Biochemist: The target is phosphoglycerate mutase from Actinomycetes, possibly just one domain of it, and the binder is an 84-residue minibinder.

Target sequence: MTLHLVRHGRPLVVVGAPAATWDLDPATYDDVWALRSRLPARATWFTSPEPKAVQTAQLLTDGDVGVVDDLREHQRSGEWAEDFAGAVRRAFERPDLPAVEGWEPLRDCRERVVAAVRRVREVHAGEDVVLVGHGTAWTLVVADLTGQPPDLARWAALGMPDLITVD

Starting binder: NSGRKISLVELVLEGIYEALAMGMNNPEATERVDAYVRKYSPDVTEERAGFLRRVAKHLLKVVRRAGDPAEFIAEIKRRLIAAQ

A model of the two together, with the target as the first chain:
């Protein structure tokens, strides 16, 4: 059994709308297609509730896809558009504090996402599982499952879409 | 490469435009788009065609909720060209 963590494809950026609501950009569809060959032919599928993740999952499989609310990305207010990458790095450095006013502390994000992933693994032990979600969420999951610090270099290098596998 | 090739996603968008102009519902439009893709890309694999069928199902929902479906399709085509 292998856990396959898919990062969604590129979203259509809508200035002034929360990132959590953005749809998948059709320009990403060929990259999503290219990802399919790295995924198992048979798997149990779950997705984050965010439209870009649901849409990525629906392009990759004809099968049923379960929606798991706690797989949603690190919650960030839509009020700030300045140094986003710097703010995310501060969240990793001080996970018990909101990196920006209105943001979820990264510790809270880690707790909910890791709990959801571990429950899915437990229920589906012995199966290949594909989870479609987000870069910060997956960085936290990998850190927890491997017992290693969050890998910020990998976080920064993830494409859209991208794939991380965990045995 | 002296000219731009029409991508398979562009063919889907063209098929959607035609199906909507004909007043088709989403299941009818999806079947029409699948046939359109296969007509203009006869070497498409069954796996690739299945993926493009899923693309068509999704895009039909998005296009119908747009205020101006024809302009939405045109904008997506421009984005696809710019991404090349």
């Amino acid at each position: 059994m292998t856990l396959h963590l898919v990062r969604h494809g590129r979203p259509l950026v809508v200035v002034g709308a929360p990132a959590a609501t953005w749809d998948l950009d059709p320009a990403t569809y060929d990259d999503v297609w290219a990802l399919r060959s790295r995924l198992p032919a048979r798997a149990t599928w779950f997705t984050s509730p965010e439209p870009k993740a649901v849409q990525t999952a629906q392009l990759l499989t004809d099968g049923d896809v379960g929606v798991v609310d706690d797989l949603r990305e690190h919650q960030r207010s839509g009020e700030w558009a300045e140094d986003f990458a710097g703010a995310v790095r501060r969240a990793f450095e001080r996970p018990d504090l909101p990196a920006v006013e209105g943001w979820e502390p990264l510790r809270d994000c880690r707790e909910r996402v890791v709990a959801a992933v571990r429950r899915v693994r437990e229920v589906h032990a012995g199966e290949d599982v594909v989870l479609v979600g987000h870069g910060t969420a997956w960085t936290l999951v990998v850190a927890d499952l491997t017992g290693q610090p969050p890998d910020l270099a990998r976080w920064a290098a993830l494409g859209m879409p991208d794939l991380i596998t965990v045995d | 490469n002296s000219g731009r090739k029409i991508s398979l996603v562009e063919l889907v968008l063209e098929g959607i435009y035609e199906a909507l102009a004909m007043g088709m519902n989403n299941p009818e439009a999806t079947e029409r788009v699948d046939a359109y893709v296969r007509k203009y890309s006869p070497d498409v694999t069954e796996e690739r065609a299945g993926f493009l069928r899923r693309v068509a199902k999704h895009l039909l929902k998005v296009v119908r909720r747009a205020g101006d479906p024809a302009e939405f399709i045109a904008e997506i085509k421009r984005r696809l060209i710019a991404a090349q």

What does the site look like?

Structural biologist: It is mostly helical. The target's Pro26, Tyr29, Trp33 and Leu59 offer a hydrophobic surface, accompanied by charged Asp23, Asp30, Arg36 and Asp62. The binder meets it mainly through helix 3, helped by helices 1 and 4. All structures and effects here are computed predictions, not measurements.

Biochemist: Each trial makes swaps in the best binder so far, the parent. Does Arg54Tyr loosen its hold?

Structural biologist: Yes, the predicted hold is much weaker. Arg54, on helix 3, hydrogen-bonds to the backbone of target Leu59 and forms a salt bridge with target Asp62. Tyrosine cannot supply that positive charge, which may be why the variant has no reliable placement.

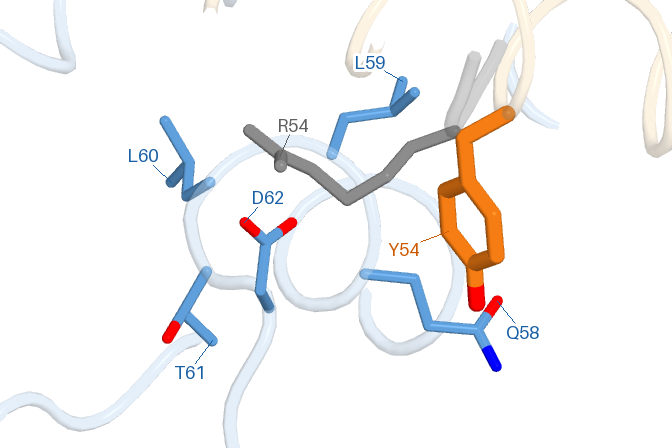
Arg54Tyr beside target Leu59 and Asp62, with the old side chain gray, the new one orange and target residues blue. These views use one predicted model apiece and draw its polar contacts as dashes; the text follows the consensus of the predictions, so the two can differ.

Biochemist: Does Arg48Lys + Phe51Leu improve on the parent?

Structural biologist: No, predicted binding declines sharply. On helix 3, Arg48 pairs with target Asp30 and rests against Trp33, while Phe51 nestles among target Tyr29, Val32, Trp33 and Leu59. Both replacements are smaller and may fall short, but the variant's position is uncertain and neither swap can be blamed alone.

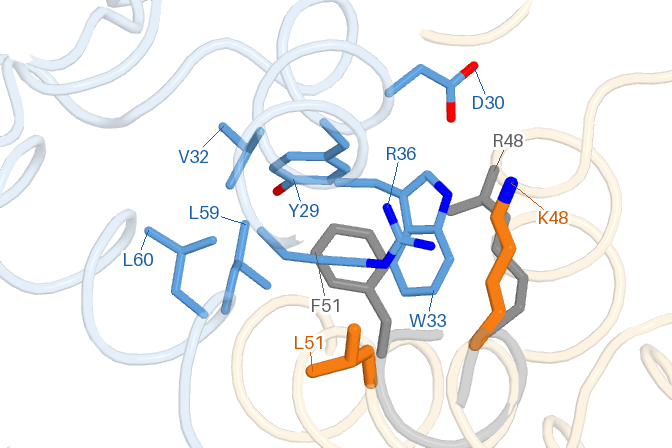
Arg48Lys + Phe51Leu overlaid on the parent's pose, near target Tyr29, Asp30, Trp33 and Leu59.

Biochemist: Where does Val9Phe stand against the parent?

Structural biologist: Behind it in predicted binding. Val9, on helix 1, touches target Tyr29. Phenylalanine keeps that contact and also reaches target Asp30, so no lost contact explains the drop. Perhaps a bulky nonpolar ring is a poor neighbor for the carboxylate.

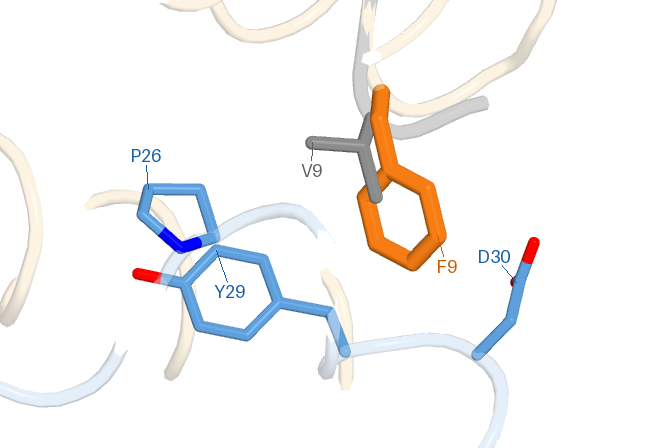
Val9Phe near target Pro26, Tyr29 and Asp30.

Biochemist: What would you expect Arg48Asn to do to binding?

Structural biologist: Probably weaken it greatly, and no clear binding mode is predicted. Asparagine is short and neutral, so it gives up the salt bridge to target Asp30 and presumably much of the contact with Trp33.

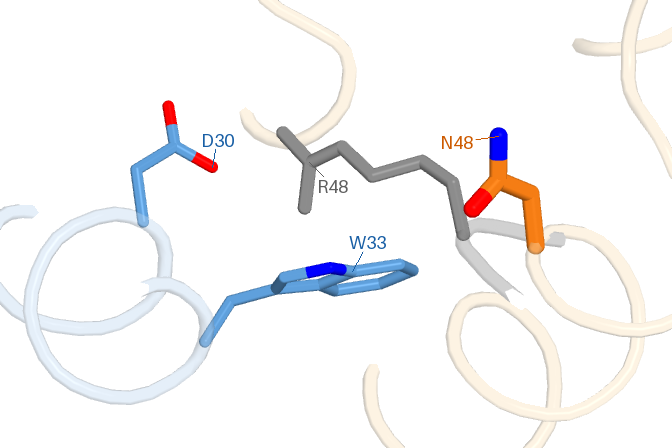
Arg48Asn beside target Asp30 and Trp33.

Biochemist: Which way, if any, does Arg48Phe move binding?

Structural biologist: Steeply downward in the prediction, leaving no dependable pose. A phenyl ring could in principle lie against target Trp33 as arginine does, but it offers Asp30 neither a charge nor a hydrogen bond.

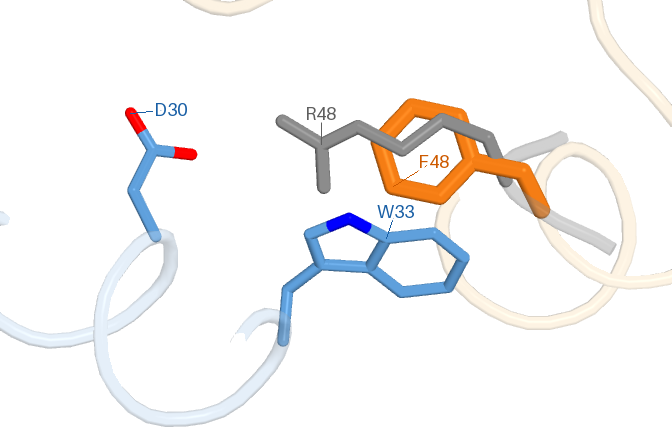
Arg48Phe overlaid on the parent's pose, beside target Asp30 and Trp33.

Biochemist: Does Arg48Tyr + Arg65Tyr reduce the hold?

Structural biologist: Yes, the modelled hold is reduced. Tyr48 stays against target Trp33 and hydrogen-bonds to Asp30. Farther along helix 3, Arg65 pairs with target Asp23, whereas Tyr65 finds no lasting partner. Binder Phe51 also loses target Val32. Giving up the salt bridges plausibly hurts, though the swaps' effects cannot be separated.

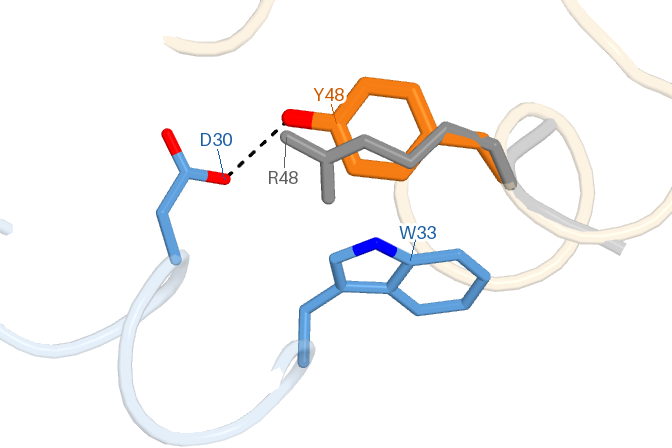
Arg48Tyr beside target Asp30 and Trp33.

Biochemist: Is binding improved with Val55Met + Ile76Leu?

Structural biologist: No, it is predicted to decline. Val55, on helix 3, lies against target Tyr29 and Leu59, and Ile76, on helix 4, meets target Pro26. The variant cannot be placed with confidence. The longer methionine may crowd the interface, but this pair does not isolate it.

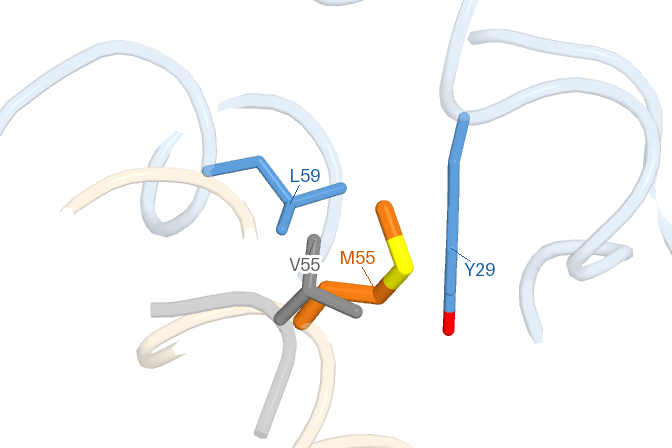
Val55Met near target Tyr29 and Leu59.

Biochemist: Where does Phe51Val rank?

Structural biologist: Far behind the parent in predicted binding, with its docking unresolved. A small, branched valine probably cannot span the hydrophobic patch around target Tyr29, Trp33 and Leu59 that the ring covers.

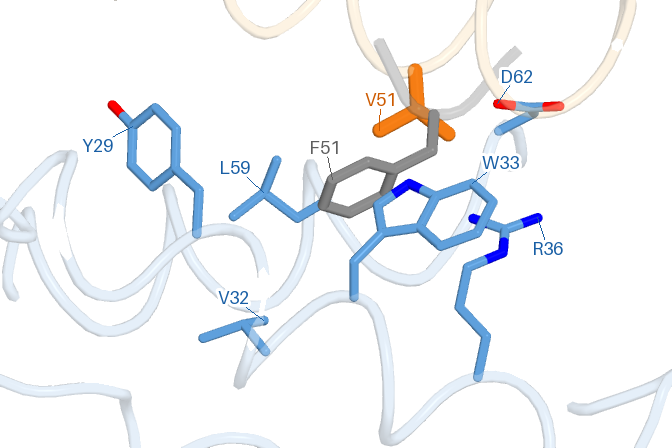
Phe51Val among target Tyr29, Val32, Trp33 and Leu59.

Biochemist: What should Arg48Met do to binding strength?

Structural biologist: It is expected to weaken it. Methionine is long and flexible like arginine, which might suit target Trp33, but it has no charge for Asp30. Its own contacts are too uncertain to describe.

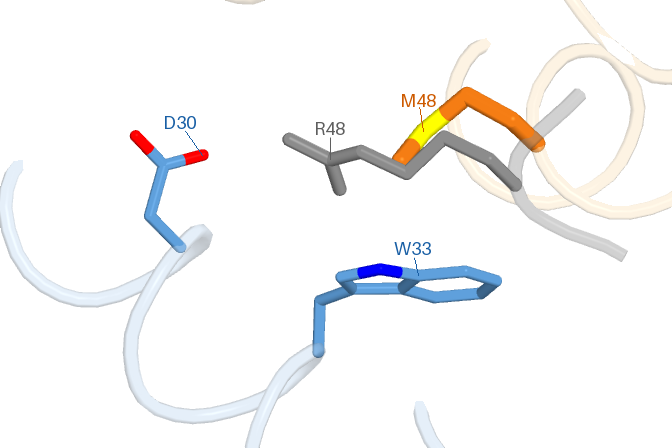
Arg48Met beside target Asp30 and Trp33.

Biochemist: The parent is still the starting binder, then. In what direction does Leu8Gly move binding?

Structural biologist: Strongly upward, as computed, and this variant becomes the parent. Neither leucine nor glycine at this helix 1 position keeps in touch with the target. Elsewhere, binder Leu59 gains target Pro26, and binder Phe51 loses target Val32. Removing bulk may let the helices settle differently, but the contacts don't really explain so large a gain.

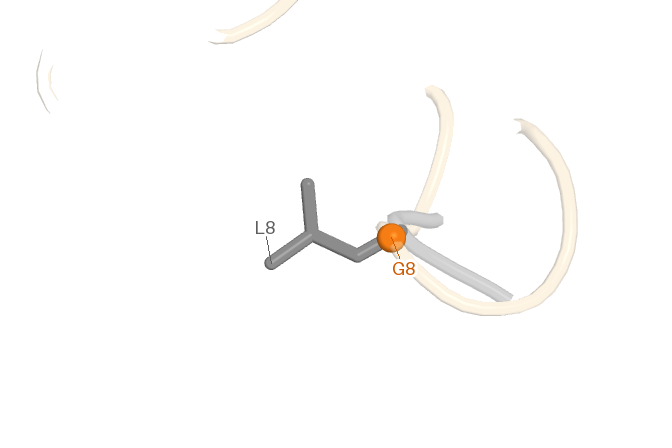
Leu8Gly, with no target residue near enough to draw.

Biochemist: Does Val9Arg weaken the hold of this new parent?

Structural biologist: Yes, the predicted hold falls a long way, and no trustworthy arrangement emerges. Valine makes a compact nonpolar contact with target Tyr29. A long, charged arginine probably fits poorly there, even with target Asp30 nearby.

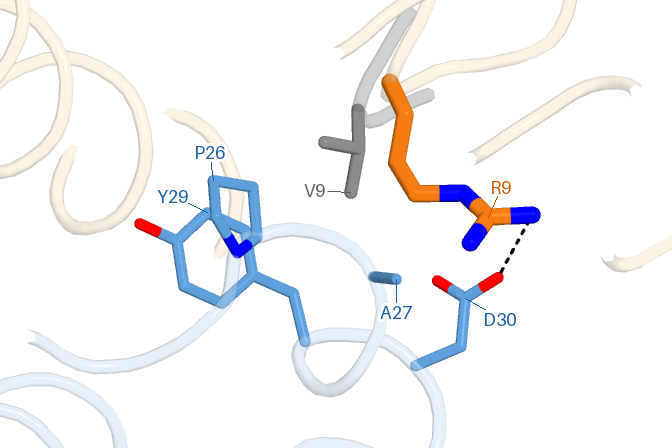
Val9Arg near target Pro26, Ala27, Tyr29 and Asp30.

Biochemist: Does Glu47Tyr bind better than the parent?

Structural biologist: No, computed binding is far poorer. Glu47, on helix 3, leans on target Trp33 and Arg36 and forms a salt bridge with the latter. Tyrosine removes the negative charge, a likely reason the variant finds no convincing position.

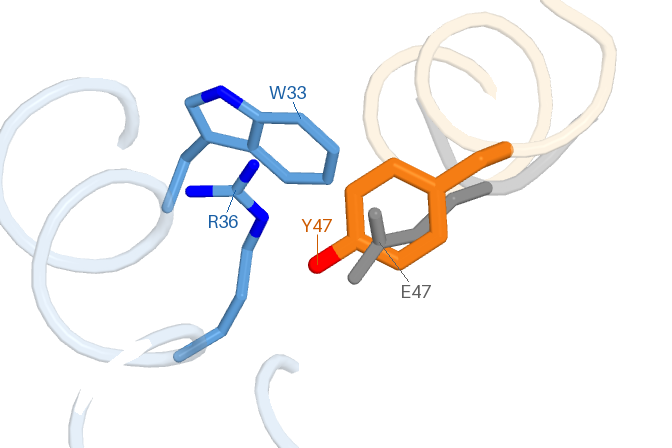
Glu47Tyr overlaid on the parent's pose, beside target Trp33 and Arg36.

Biochemist: Where does Val55Ala stand?

Structural biologist: Far ahead in predicted binding, so it joins Leu8Gly in the parent. Alanine keeps target Tyr29 but lets go of target Leu59. Meanwhile binder Val62, Phe72 and Arg79 pick up target Asp23, Leu12 and Ala27, respectively. A smaller side chain seems to let the surrounding surfaces come closer together.

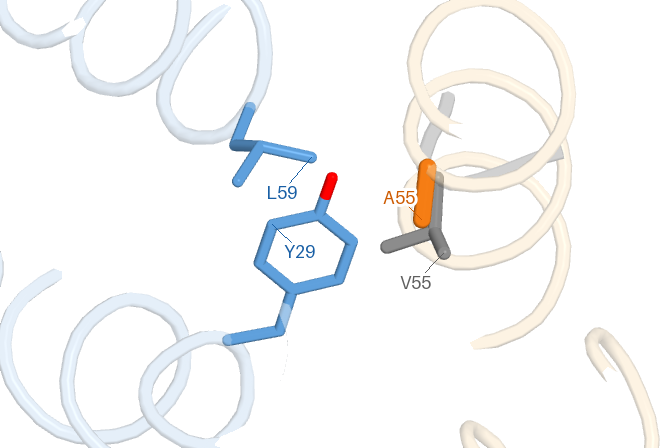
Val55Ala near target Tyr29 and Leu59.

Biochemist: What do you expect from Val9Ile?

Structural biologist: Probably nothing. Predicted binding is about the same, and the parent keeps valine. Both residues touch target Tyr29, suggesting that this position accepts a modest branched hydrophobic side chain more readily than phenylalanine or arginine.

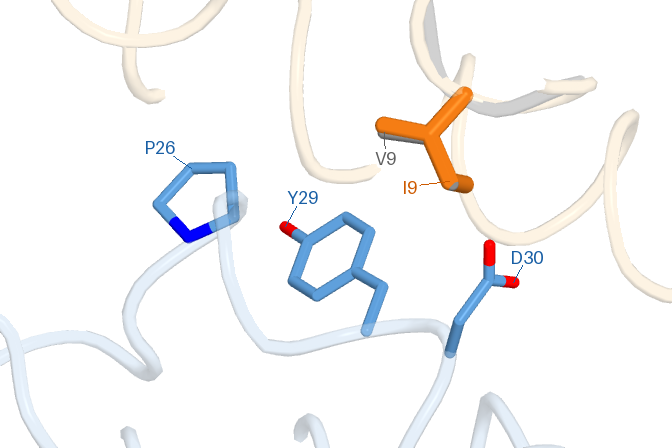
Val9Ile near target Pro26, Tyr29 and Asp30.

Biochemist: Which way does Arg48Ile take binding?

Structural biologist: Far downward in the prediction, with the bound geometry in doubt. Isoleucine is shorter than arginine and cannot pair with target Asp30. Hydrophobicity next to target Trp33 again appears insufficient.

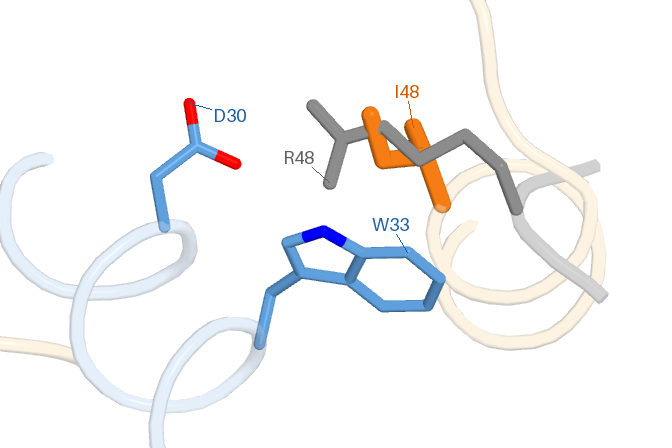
Arg48Ile overlaid on the parent's pose, beside target Asp30 and Trp33.

Biochemist: Does Arg79Thr loosen the hold?

Structural biologist: No, the modelled hold is essentially unaffected, and arginine stays. In this parent, Arg79 on helix 4 touches target Ala27 and pairs with Asp25, but also sits near the target's positive Arg10. Threonine keeps only the Ala27 contact, so losing an attraction and a repulsion may roughly cancel.

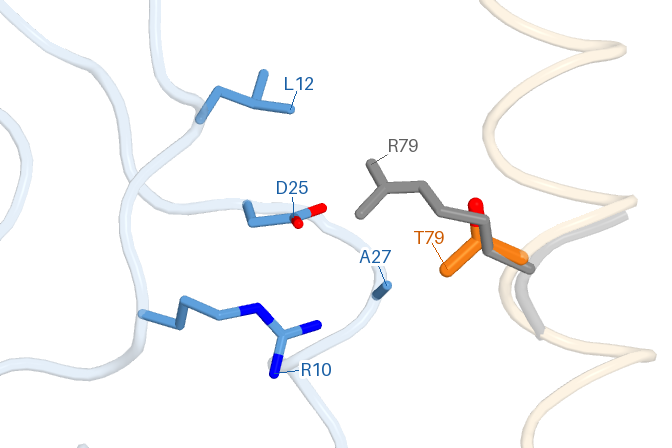
Arg79Thr near target Arg10, Leu12, Asp25 and Ala27.

Biochemist: Does His58Thr + Ile76Leu improve binding?

Structural biologist: Yes, predicted binding improves, and both swaps enter the parent. Thr58, on helix 3, touches target Gln55 as histidine does, while Leu76 keeps target Pro26 and adds Leu12. Binder Arg54 regains its salt bridge to target Asp62 and drops a hydrogen bond to the backbone of target Gln58. Binder Arg79 shifts from target Ala27 to Leu12, which binder Phe72 releases. This repacking may explain the gain, but neither swap earns the credit alone.

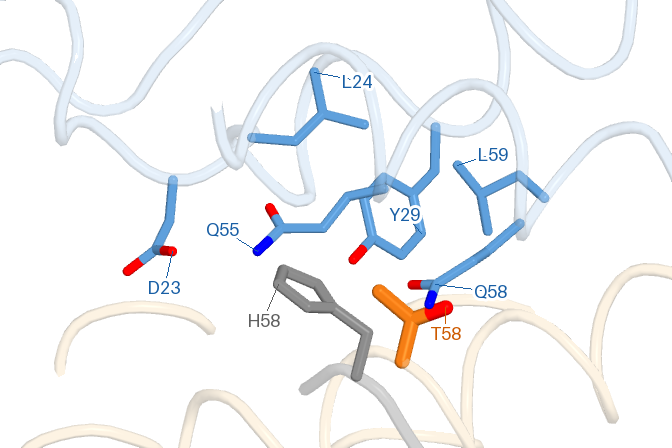
His58Thr near target Tyr29, Gln55, Gln58 and Leu59.

Biochemist: Where does Glu47Tyr + Val62His stand against that parent?

Structural biologist: Far behind in predicted binding, without a credible docked structure. The swaps remove Glu47's charge pairing with target Arg36 and replace the valine that touches target Asp23. Glu47Tyr alone is very damaging in an earlier parent, so it may suffice here, and histidine's share is unknown.

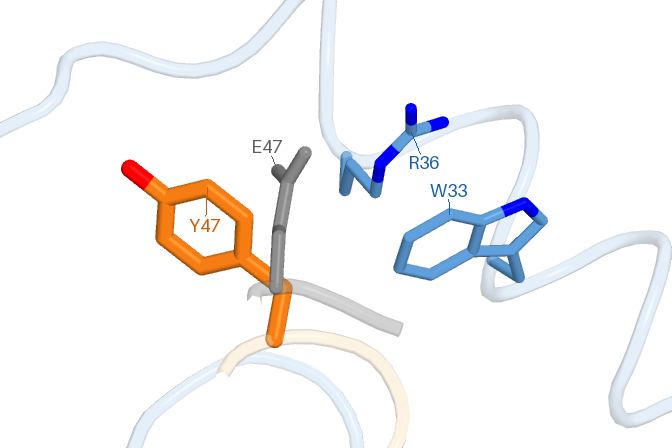
Glu47Tyr overlaid on the parent's pose, next to target Trp33 and Arg36.

Biochemist: Which design is best overall?

Structural biologist: The one carrying Leu8Gly + Val55Ala + His58Thr + Ile76Leu. Its predicted binding is far better than the starting binder's, and its interface is modelled with confidence.

Final binder: NSGRKISGVELVLEGIYEALAMGMNNPEATERVDAYVRKYSPDVTEERAGFLRRAAKTLLKVVRRAGDPAEFIAELKRRLIAAQ

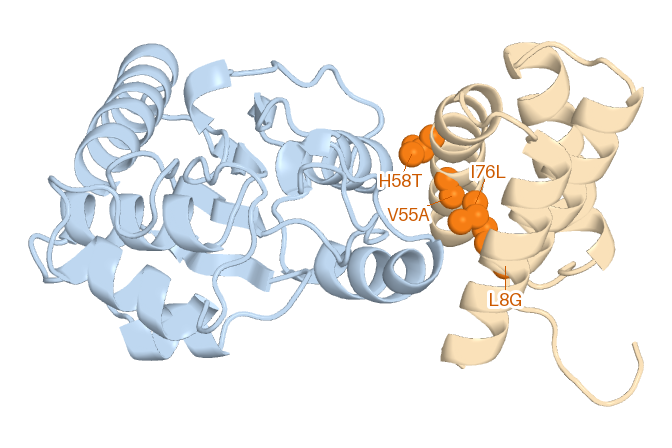
The whole final complex, with the target pale blue, the binder pale orange and side chains that differ from the start as orange spheres.

Biochemist: So what does this target want from a binder?

Structural biologist: The predictions favor a helix 3 with a hydrophobic center flanked by matching charges. Binder Phe51 supplies a large ring for target Tyr29, Trp33 and Leu59. Around it, binder Glu47, Arg48 and Arg54 pair with target Arg36, Asp30 and Asp62, respectively, and Arg48 also lies against target Trp33. Binder Arg65 pairs with target Asp23, though its individual worth is untested.

They also favor restraint in size: alanine at binder position 55, glycine at 8, and valine or isoleucine at 9. Thr58 and Leu76 are favored as a pair, while position 79 accepts arginine or threonine. The changes to avoid are shrinking Phe51, putting neutral residues at 47, 48 or 54, and placing a bulky ring or a long charged side chain at 9.